# A nanobody against a Mor transcription activator domain

A surface that mixes oily and charged side chains poses a chemical problem. Covering a nonpolar group frees water and usually pays, whereas covering a charge is costly unless a polar partner replaces the water that is lost. The site considered here, on a Mor transcription activator domain-containing protein from Eikenella corrodens, had both kinds of group side by side on its helices, with a proline-rich loop nearby. All structures and outcomes below were computed rather than measured, and experiments might show different effects on binding.

Target sequence: MRQIEFSEDDFRDVQHLIPEAFWAVVRVVGVSNAWDLVRHWGGTFFPVGQNRRGAGKKLHAVLVEIVGTEELAQQLETMYLAERGFYVPKCEDAFREMRDRAIRRDFDRLTGQELYPMKAYLAVRNLALDYGLTERRVWEIMKNTDIAPPKSTAQASLFAA

Starting nanobody (VHH): QVQLQESGGGLVQAGGSLRLSCKASGITSSLPLMTWYRQAPGKERELVALINSGGSPKTVDSVKGRFTISRDNVQNTVYLEMNNLKPEDTAVYYCNAIGSPNLEEYWGQGTQVTVSS

Here is the predicted structure of the unmutated complex.
Amino acid sequence: MRQIEFSEDDFRDVQHLIPEAFWAVVRVVGVSNAWDLVRHWGGTFFPVGQNRRGAGKKLHAVLVEIVGTEELAQQLETMYLAERGFYVPKCEDAFREMRDRAIRRDFDRLTGQELYPMKAYLAVRNLALDYGLTERRVWEIMKNTDIAPPKSTAQASLFAA
Amino acid sequence: QVQLQESGGGLVQAGGSLRLSCKASGITSSLPLMTWYRQAPGKERELVALINSGGSPKTVDSVKGRFTISRDNVQNTVYLEMNNLKPEDTAVYYCNAIGSPNLEEYWGQGTQVTVSS
């Protein structure tokens, strides 16, 4: 099984699948920094304290590195001090959609080549191996379309920089 | 189409209090995240407070302990209680909402808050 990596741009395209509980964090730090939080801390609780002792100082430094500035890190810490931290979701639905979109795109590329287009059954087999899925699961993914938000009227970005 | 209407701004002396309201109308879905921003003359717009539909209120450090955000999900209204106001709180205050599932962003027209010394 090959290791498939997703980009920040892939995550940006599925922002509508970010769990609503995390939207406040994403609004504060922006989608780029939220992607770094999800990649490094997904499925865990990021603890927040007064940062007056060794372990707390190390965690503060990690947060500053992830969100890019001291100011953003301090803002998050202030906002979540009473809860002693915040949950960073795995974003499983978002990652599943990023994977499924990549599979559909790769299938179209493999079967739509101008010279020597790949037969559908062979493309499915290759994609199943590449993504660590069954051929049946790949066929199911091919039968679906991208989960897209309905038409937006004024959206620049859900999550400001 | 969702519309946000701010109210409650005005002129107040330092140390005073104001309560801002933001009523959302035309809602066909939920508004999971609602936010107060402010913009002082010659400055960039800045985050003040935010609240999700099920979460606790969050405020920025400069207003912590003085401002409280709350929401009434039945009335689709968000409030900003502002206490112990200072001249540096003088700004136009804007309400913002994010709709689900479409991630539509909505802005109110703003309400002026002026704090005299």

Residues are numbered sequentially along each chain, without an antibody numbering scheme. In the starting model, the binder's Leu33, Ile98 and Leu103 gathered around the target's Trp23, while its Tyr37, Asn96 and Glu105 gave the target's Arg27 polar partners. CDR2 reached toward the target's Met79, Tyr80 and Glu83. A script chose the substitutions, and each candidate was built on the best design so far and compared with it.

## The helical face and the neighboring loop

The first candidate carried Ile98Phe, in CDR3, and was far inferior to the starting design by the score. The isoleucine had rested against the target's Trp23, Arg27 and Leu158. With phenylalanine, no reliable binding arrangement emerged, so there were no new contacts to inspect. A rigid ring may have fitted poorly where a compact, branched side chain had sat. Ile98 was retained.

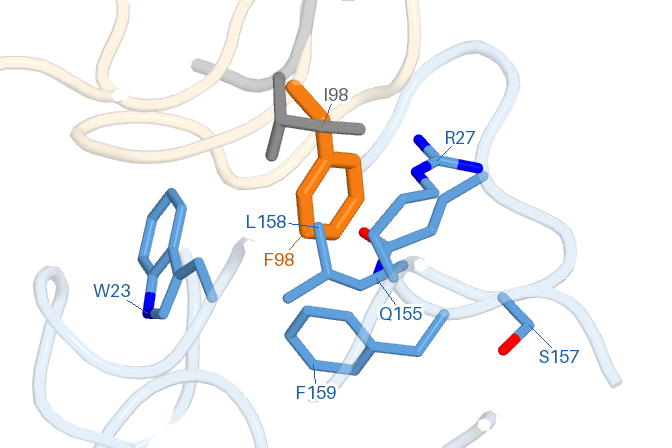
Ile98Phe laid onto the earlier design's pose near the target's Trp23, Arg27 and Leu158, with the old side chain gray, the new one orange and target residues blue. Here and below, any dashes link polar atoms that lie close in one sampled model; only those that persist from model to model count as bonds in the text.

The next candidate combined Pro32Gly in CDR1 with Lys58Phe in CDR2, and the pair was computed to be favorable. Pro32 had lain against the target's Glu20 and Trp23, which glycine only grazed. Lys58 had contacted the target's Met79 and Tyr80 and formed a salt bridge with Glu83, whereas phenylalanine settled against Val28, Gln75 and Met79. The binder also moved, gaining hydrogen bonds from its Thr35 to the target's Arg27 and from its Ser53 to Glu20. Burying a ring may have been worth more than the salt bridge, but neither substitution was tested alone. Both were carried forward.

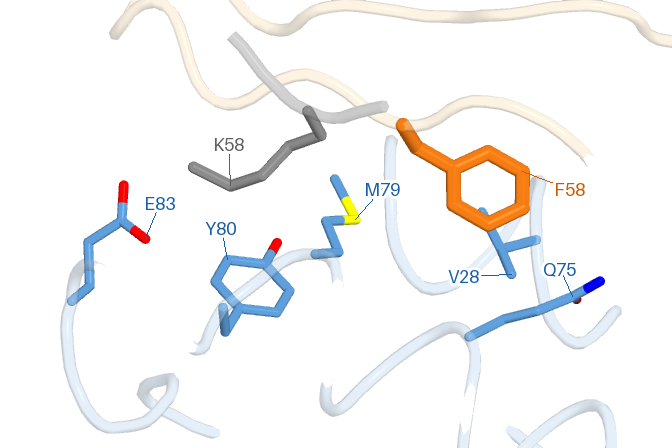
Lys58Phe with the target's Val28, Gln75, Met79, Tyr80 and Glu83.

Asn102Trp, in CDR3, left the score about level. Asparagine had scarcely reached the target's Pro150. Tryptophan spread across His16 and the loop from Ile147 to Pro150, and made a backbone hydrogen bond with the target's Gln155. Aromatic rings often stack well on prolines, but the binder's Ile98 and Leu103 lost contact with the target's Phe159, which may have offset the gain. The substitution was not adopted.

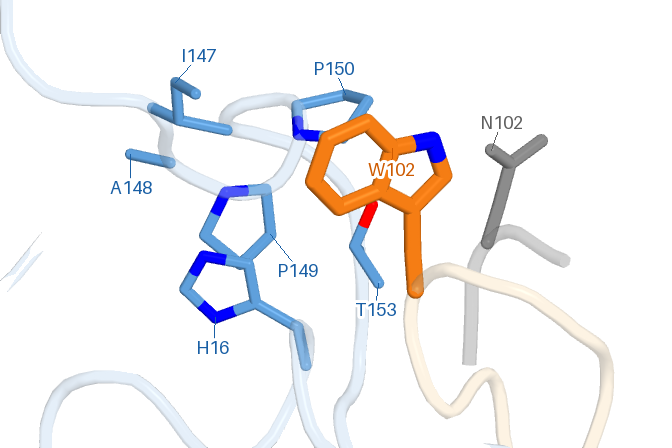
Asn102Trp beside the target's His16 and its loop from Ile147 to Pro150.

## CDR1 and CDR3 around the target's Glu20 and Trp23

With Gly32Asn, the nanobody was expected to be a much weaker binder. Glycine had made only glancing contact with the target's Glu20 and Trp23, and the asparagine variant could not be placed on the target with confidence. The lost contacts were too slight to explain so large an effect. Glycine stayed.

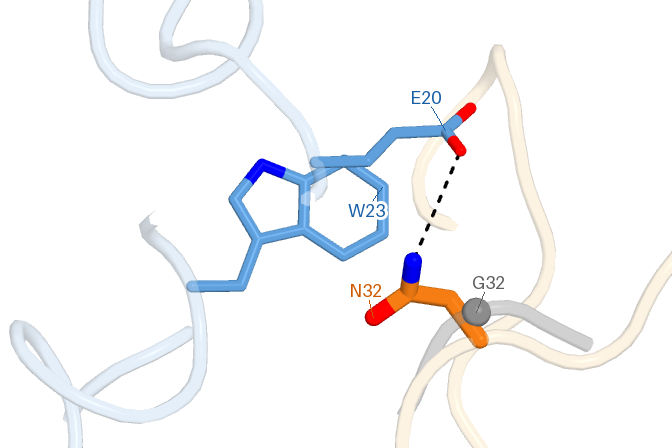
Gly32Asn near the target's Glu20 and Trp23.

Gly32Arg was likewise computed to be strongly unfavorable, and was discarded. A positive side chain near the target's Glu20 and Trp23 could in principle form a salt bridge or lie over the indole ring, yet no dependable complex was predicted. One possibility is that replacing glycine changed the preferred shape of CDR1, so that having an opposite charge nearby was of no help.

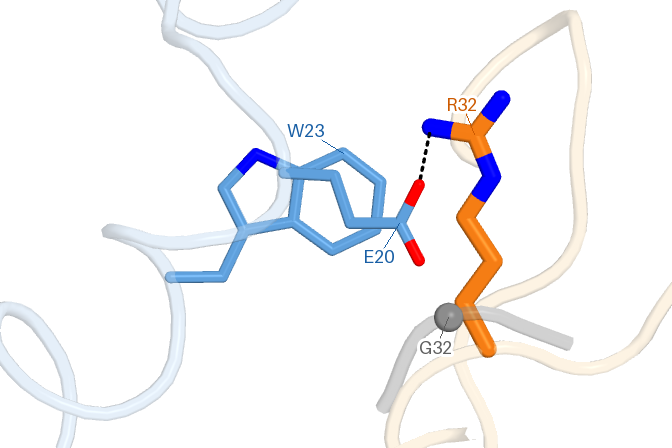
Gly32Arg alongside the target's Glu20 and Trp23.

In CDR3, Ser100Pro was expected to reduce affinity sharply. The serine had hydrogen-bonded to the target's Glu20 and touched Trp23, while the proline variant had no well-defined position on the target. Proline lacks both the hydroxyl and the backbone NH of serine, and it restricts the backbone, so it may have cost a polar contact and distorted the loop together. Ser100 was kept.

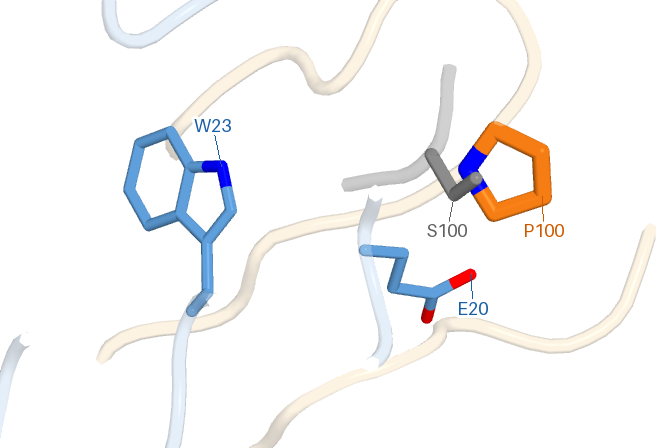
Ser100Pro next to the target's Glu20 and Trp23.

A candidate with both Gly32Tyr and Thr35Gln proved far inferior by the score. Besides replacing the glycine near the target's Glu20 and Trp23, it removed a threonine that had lain against the target's Arg27 and hydrogen-bonded to it. The modelled complex was too uncertain to interpret. Glutamine can also form hydrogen bonds, though its greater length may not have suited this spot. The loss could not be assigned to either substitution, and neither was kept.

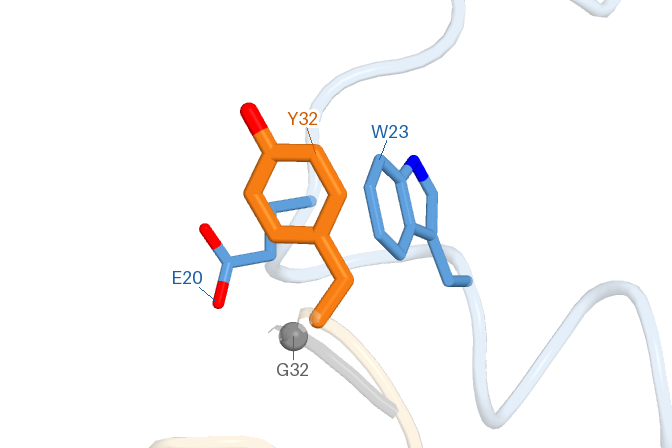
Gly32Tyr laid onto the earlier design's pose, near the target's Glu20 and Trp23.

Gly32Leu together with Leu33Tyr was expected to give a far weaker binder. Unlike the barely engaged glycine, Leu33 had been central, touching the target's Trp23, Ala24 and Arg27. Again no trustworthy arrangement was found. A tyrosine could have crowded the helix there, although the change at position 32 might have been enough by itself. Both were dropped.

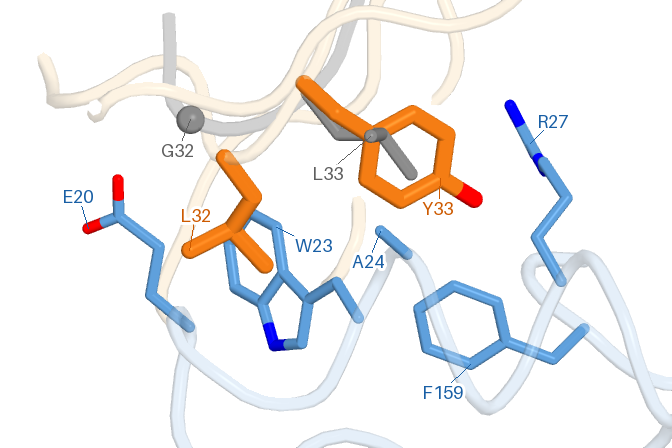
Leu33Tyr and Gly32Leu laid onto the earlier design's pose, near the target's Glu20, Trp23, Ala24 and Arg27.

Gly99Phe, in CDR3, was computed to be roughly neutral. Both glycine and phenylalanine only brushed the target's Trp23, and neighboring binder residues traded a few contacts. The ring apparently found little to cover, and a hydrophobic side chain offers little unless it is buried. The best design so far was unchanged.

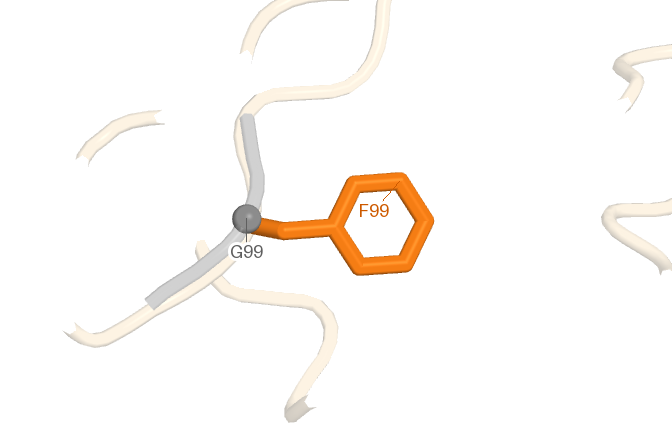
Gly99Phe, with no target residue close enough to be drawn.

## CDR2 and the rim of the site

Ser56Ile, in CDR2, was expected to enhance affinity. Serine had offered a hydrogen bond to the target's Glu83, whereas isoleucine lay against Met79, Tyr80 and Glu83. The likely reason for the gain was that the methionine and tyrosine formed a nonpolar patch worth covering, while water could replace the serine's hydrogen bond. The binder's Ile98 and Leu103 lost contact with the target's Phe159, but this candidate still became the best design so far.

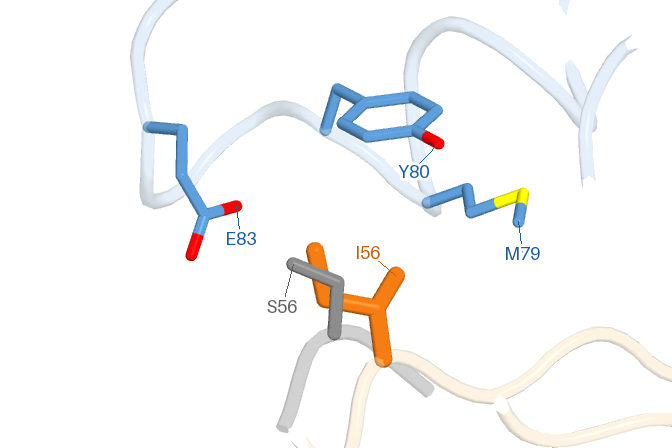
Ser56Ile against the target's Met79, Tyr80 and Glu83.

Asn102Trp was then tried on this background and made no clear difference to the score. Where asparagine had touched only the target's Pro150, tryptophan again covered His16 and Ile147 through Pro150. However, the binder's Glu105 lost its salt bridge with the target's Arg27, and its Ser100 left Trp23. Gains and losses seemed to cancel, and asparagine remained.

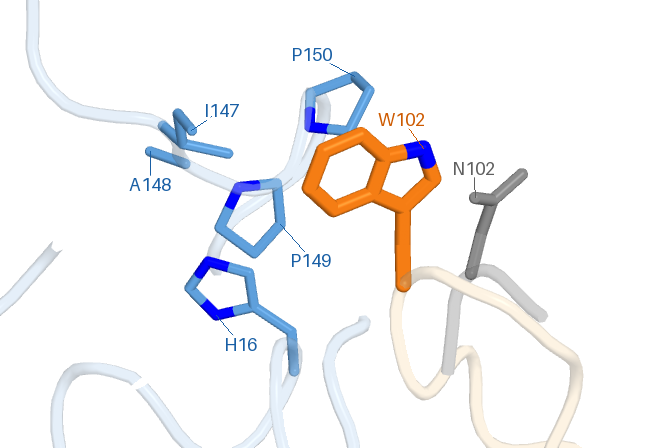
Asn102Trp with the target's His16, Ile147, Ala148, Pro149 and Pro150.

The CDR2 substitution Ser53Arg was computed to be unfavorable. It turned a hydrogen bond with the target's Glu20 into a salt bridge, but the binder shifted as well. Its Ser100 stopped hydrogen-bonding to Glu20, its Ile56 left the target's Tyr80, and its Leu47 left Arg27. The new ion pair and a few other new contacts apparently did not repay these losses, so the candidate was set aside.

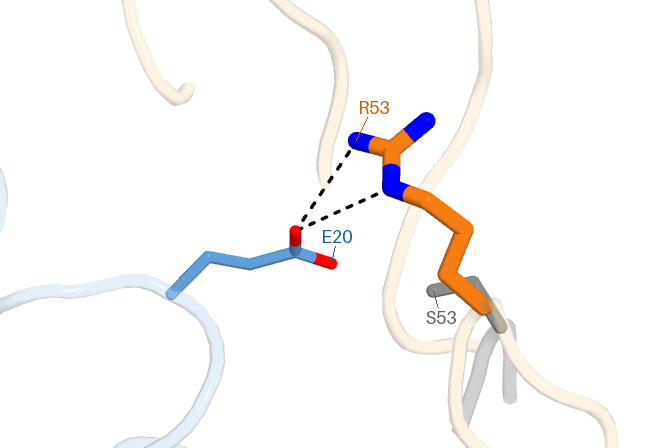
Ser53Arg and the target's Glu20.

Ile56Ser combined with Phe58Arg was expected to lower affinity greatly. Serine made no lasting contact where isoleucine had covered the target's Met79, Tyr80 and Glu83. Arginine gave up the phenylalanine's contacts with the target's Val28 and Gln75, and instead lay along Met79 and Tyr80 and paired with Glu83, much as the original lysine had. The binder moved, and its Leu33, Thr35 and Leu47 all lost contact with the target's Arg27. The result suggested that this region preferred nonpolar cover to charge pairing, though it did not separate the two substitutions. Ile56 and Phe58 stayed.

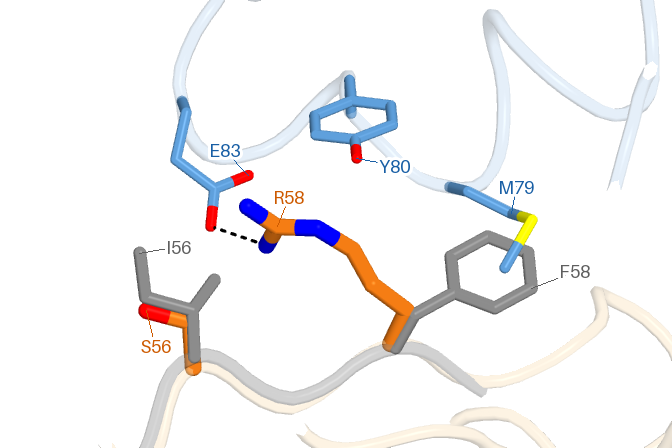
Phe58Arg and Ile56Ser near the target's Met79, Tyr80 and Glu83, with the old binder laid onto the new pose.

The candidate with Pro57Leu, between those two positions, was superior by the score and was carried forward. Proline and leucine alike only skimmed the target's Met79. Elsewhere, the binder's Leu50 lost contact with the target's Val28, and its Asp61 lost a hydrogen bond to Gln75. The contacts did not explain the improvement, although removing proline might have let the CDR2 backbone relax.

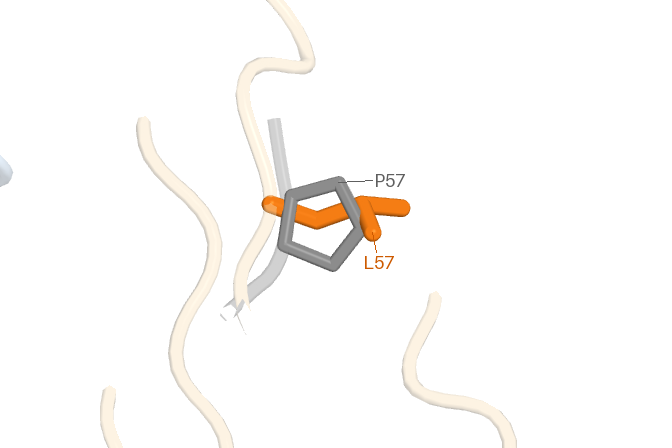
Pro57Leu, with no target residue near enough to be shown.

## The target's C-terminal loop and the helix beside it

Ser53Arg and Asn102Trp were next introduced together, and the result was expected to be a stronger binder. Arg53 replaced serine's hydrogen bond to the target's Glu20 with a salt bridge. Trp102 turned a marginal contact with the target's Pro150 into broad coverage of His16 and Ile147 through Pro150, with a backbone hydrogen bond to Gln155. The binder's Leu103 also gained a backbone-to-backbone hydrogen bond with the target's Ala156, although Tyr37 and Glu105 lost their bonds to the target's Arg27, and Ser100 its bond to Glu20.

Separately, on earlier backgrounds, the arginine had been computed to be unfavorable and the tryptophan neutral. They may have supported each other, or Leu57 may have changed their setting. Both were adopted.

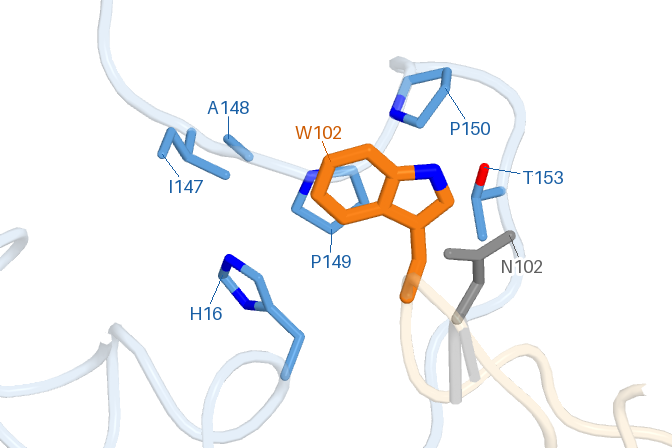
Asn102Trp near the target's His16, Ile147 through Pro150, and Thr153.

Leu33Gln with Leu103Pro was computed to be highly unfavorable. Leu33 had contacted the target's Trp23, Ala24 and Arg27, while Leu103 had touched Gln15, His16, Trp23 and Leu158 and bonded to the backbone of Ala156. No credible complex was predicted without them. Glutamine probably weakened the nonpolar cover of Trp23, and proline may have disrupted the backbone pairing, but their shares were unknown. Both leucines were retained.

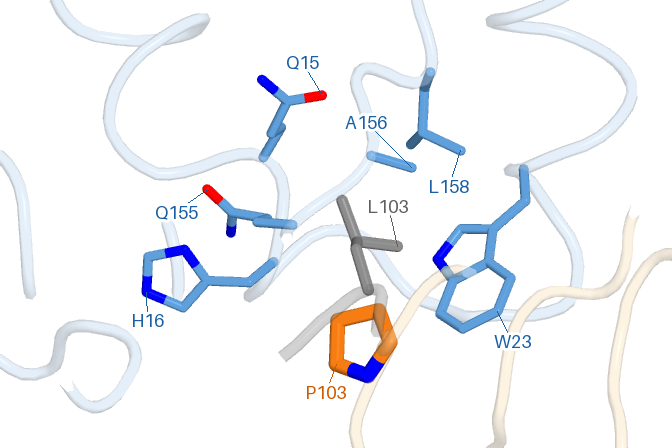
Leu103Pro laid onto the earlier design's pose, near the target's Gln15, His16, Trp23, Ala156 and Leu158.

Leu103Trp gave a candidate that was inferior by the score. The indole kept contact with the target's Gln15 and Trp23 and reached Phe11 and Val26, but gave up His16, Leu158 and the backbone bond to Ala156. Nearby, the binder's Ile98 left the target's Ala156 and its Trp102 left Ile147. Polar bonds to the target's Arg27 and Glu20 returned, yet the larger ring seemed to have loosened the hold on the loop. Leucine stayed.

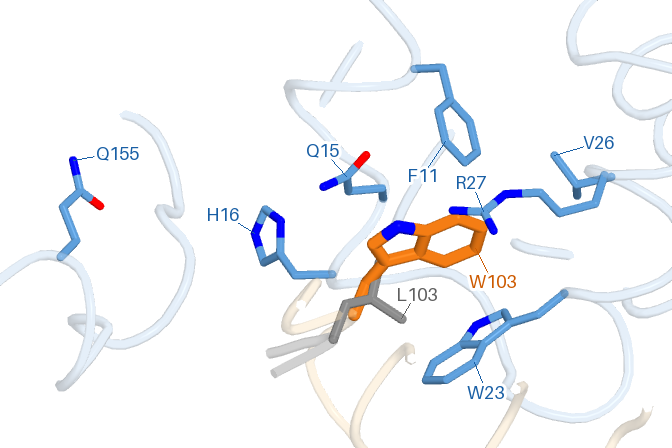
Leu103Trp among the target's Phe11, Gln15, His16, Trp23 and Val26.

Gly32Tyr paired with Trp102His was expected to reduce affinity. Tyrosine lay against the target's Glu20, Ala21 and Trp23, adding to glycine's faint contact and showing that a large residue could be accommodated here in at least one model. Histidine, however, hardly reached the target's Pro150, and the binder's Leu103 and Glu105 lost their backbone bonds to the target's Ala156 and Ala154. Losing the loop was a plausible cause, though the tyrosine's effect was not isolated. Neither substitution was kept.

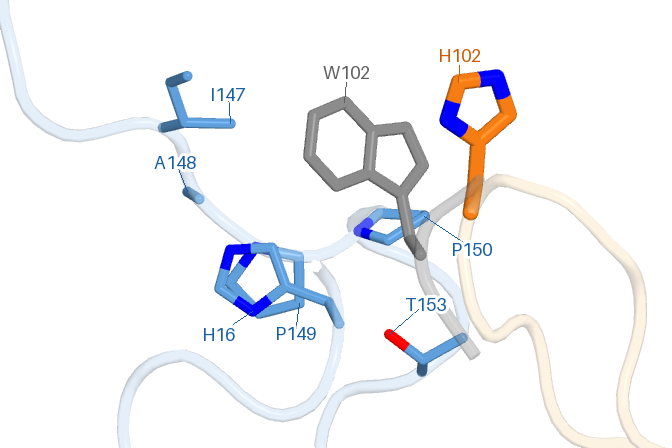
Trp102His beside the target's His16 and Ile147 through Pro150.

## What the interface asks of a binder

The best design overall carried Pro32Gly, Ser53Arg, Ser56Ile, Pro57Leu, Lys58Phe and Asn102Trp. It was far superior to the start by the score, and its interface was predicted with confidence.

Final sequence: QVQLQESGGGLVQAGGSLRLSCKASGITSSLGLMTWYRQAPGKERELVALINRGGILFTVDSVKGRFTISRDNVQNTVYLEMNNLKPEDTAVYYCNAIGSPWLEEYWGQGTQVTVSS

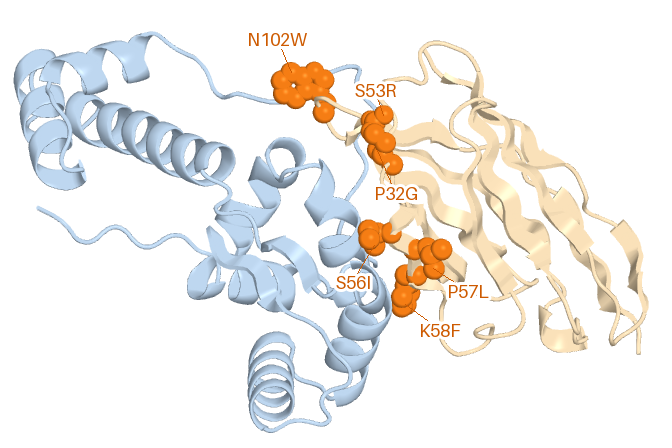
The whole final complex, with the target pale blue, the binder pale orange and the side chains that differ from the start shown as orange spheres.

The predictions favored a core of medium-sized aliphatic side chains, the binder's Leu33, Ile98 and Leu103, around the target's Trp23, with Thr35 and Asn96 hydrogen-bonding to the target's Arg27. They also favored nonpolar cover of the target's Val28, Met79 and Tyr80 by Ile56 and Phe58, with leucine between them for reasons the contacts left unclear. Trp102 on the target's proline-rich loop and Arg53 at its Glu20 were favored only as a pair, in a design whose CDR3 also bonded to the backbone of the target's Ala154 and Ala156.

The predictions argued against aromatic rings at binder positions 98 and 103, proline at 100, and giving up the nonpolar pair at 56 and 58 for a salt bridge to the target's Glu83. Every candidate that replaced Gly32 was computed to be unfavorable, so glycine was the safest choice there. Extra bulk or a new ion pair did not suffice by itself, and the favored designs added contacts while keeping the core around the target's Trp23 in place.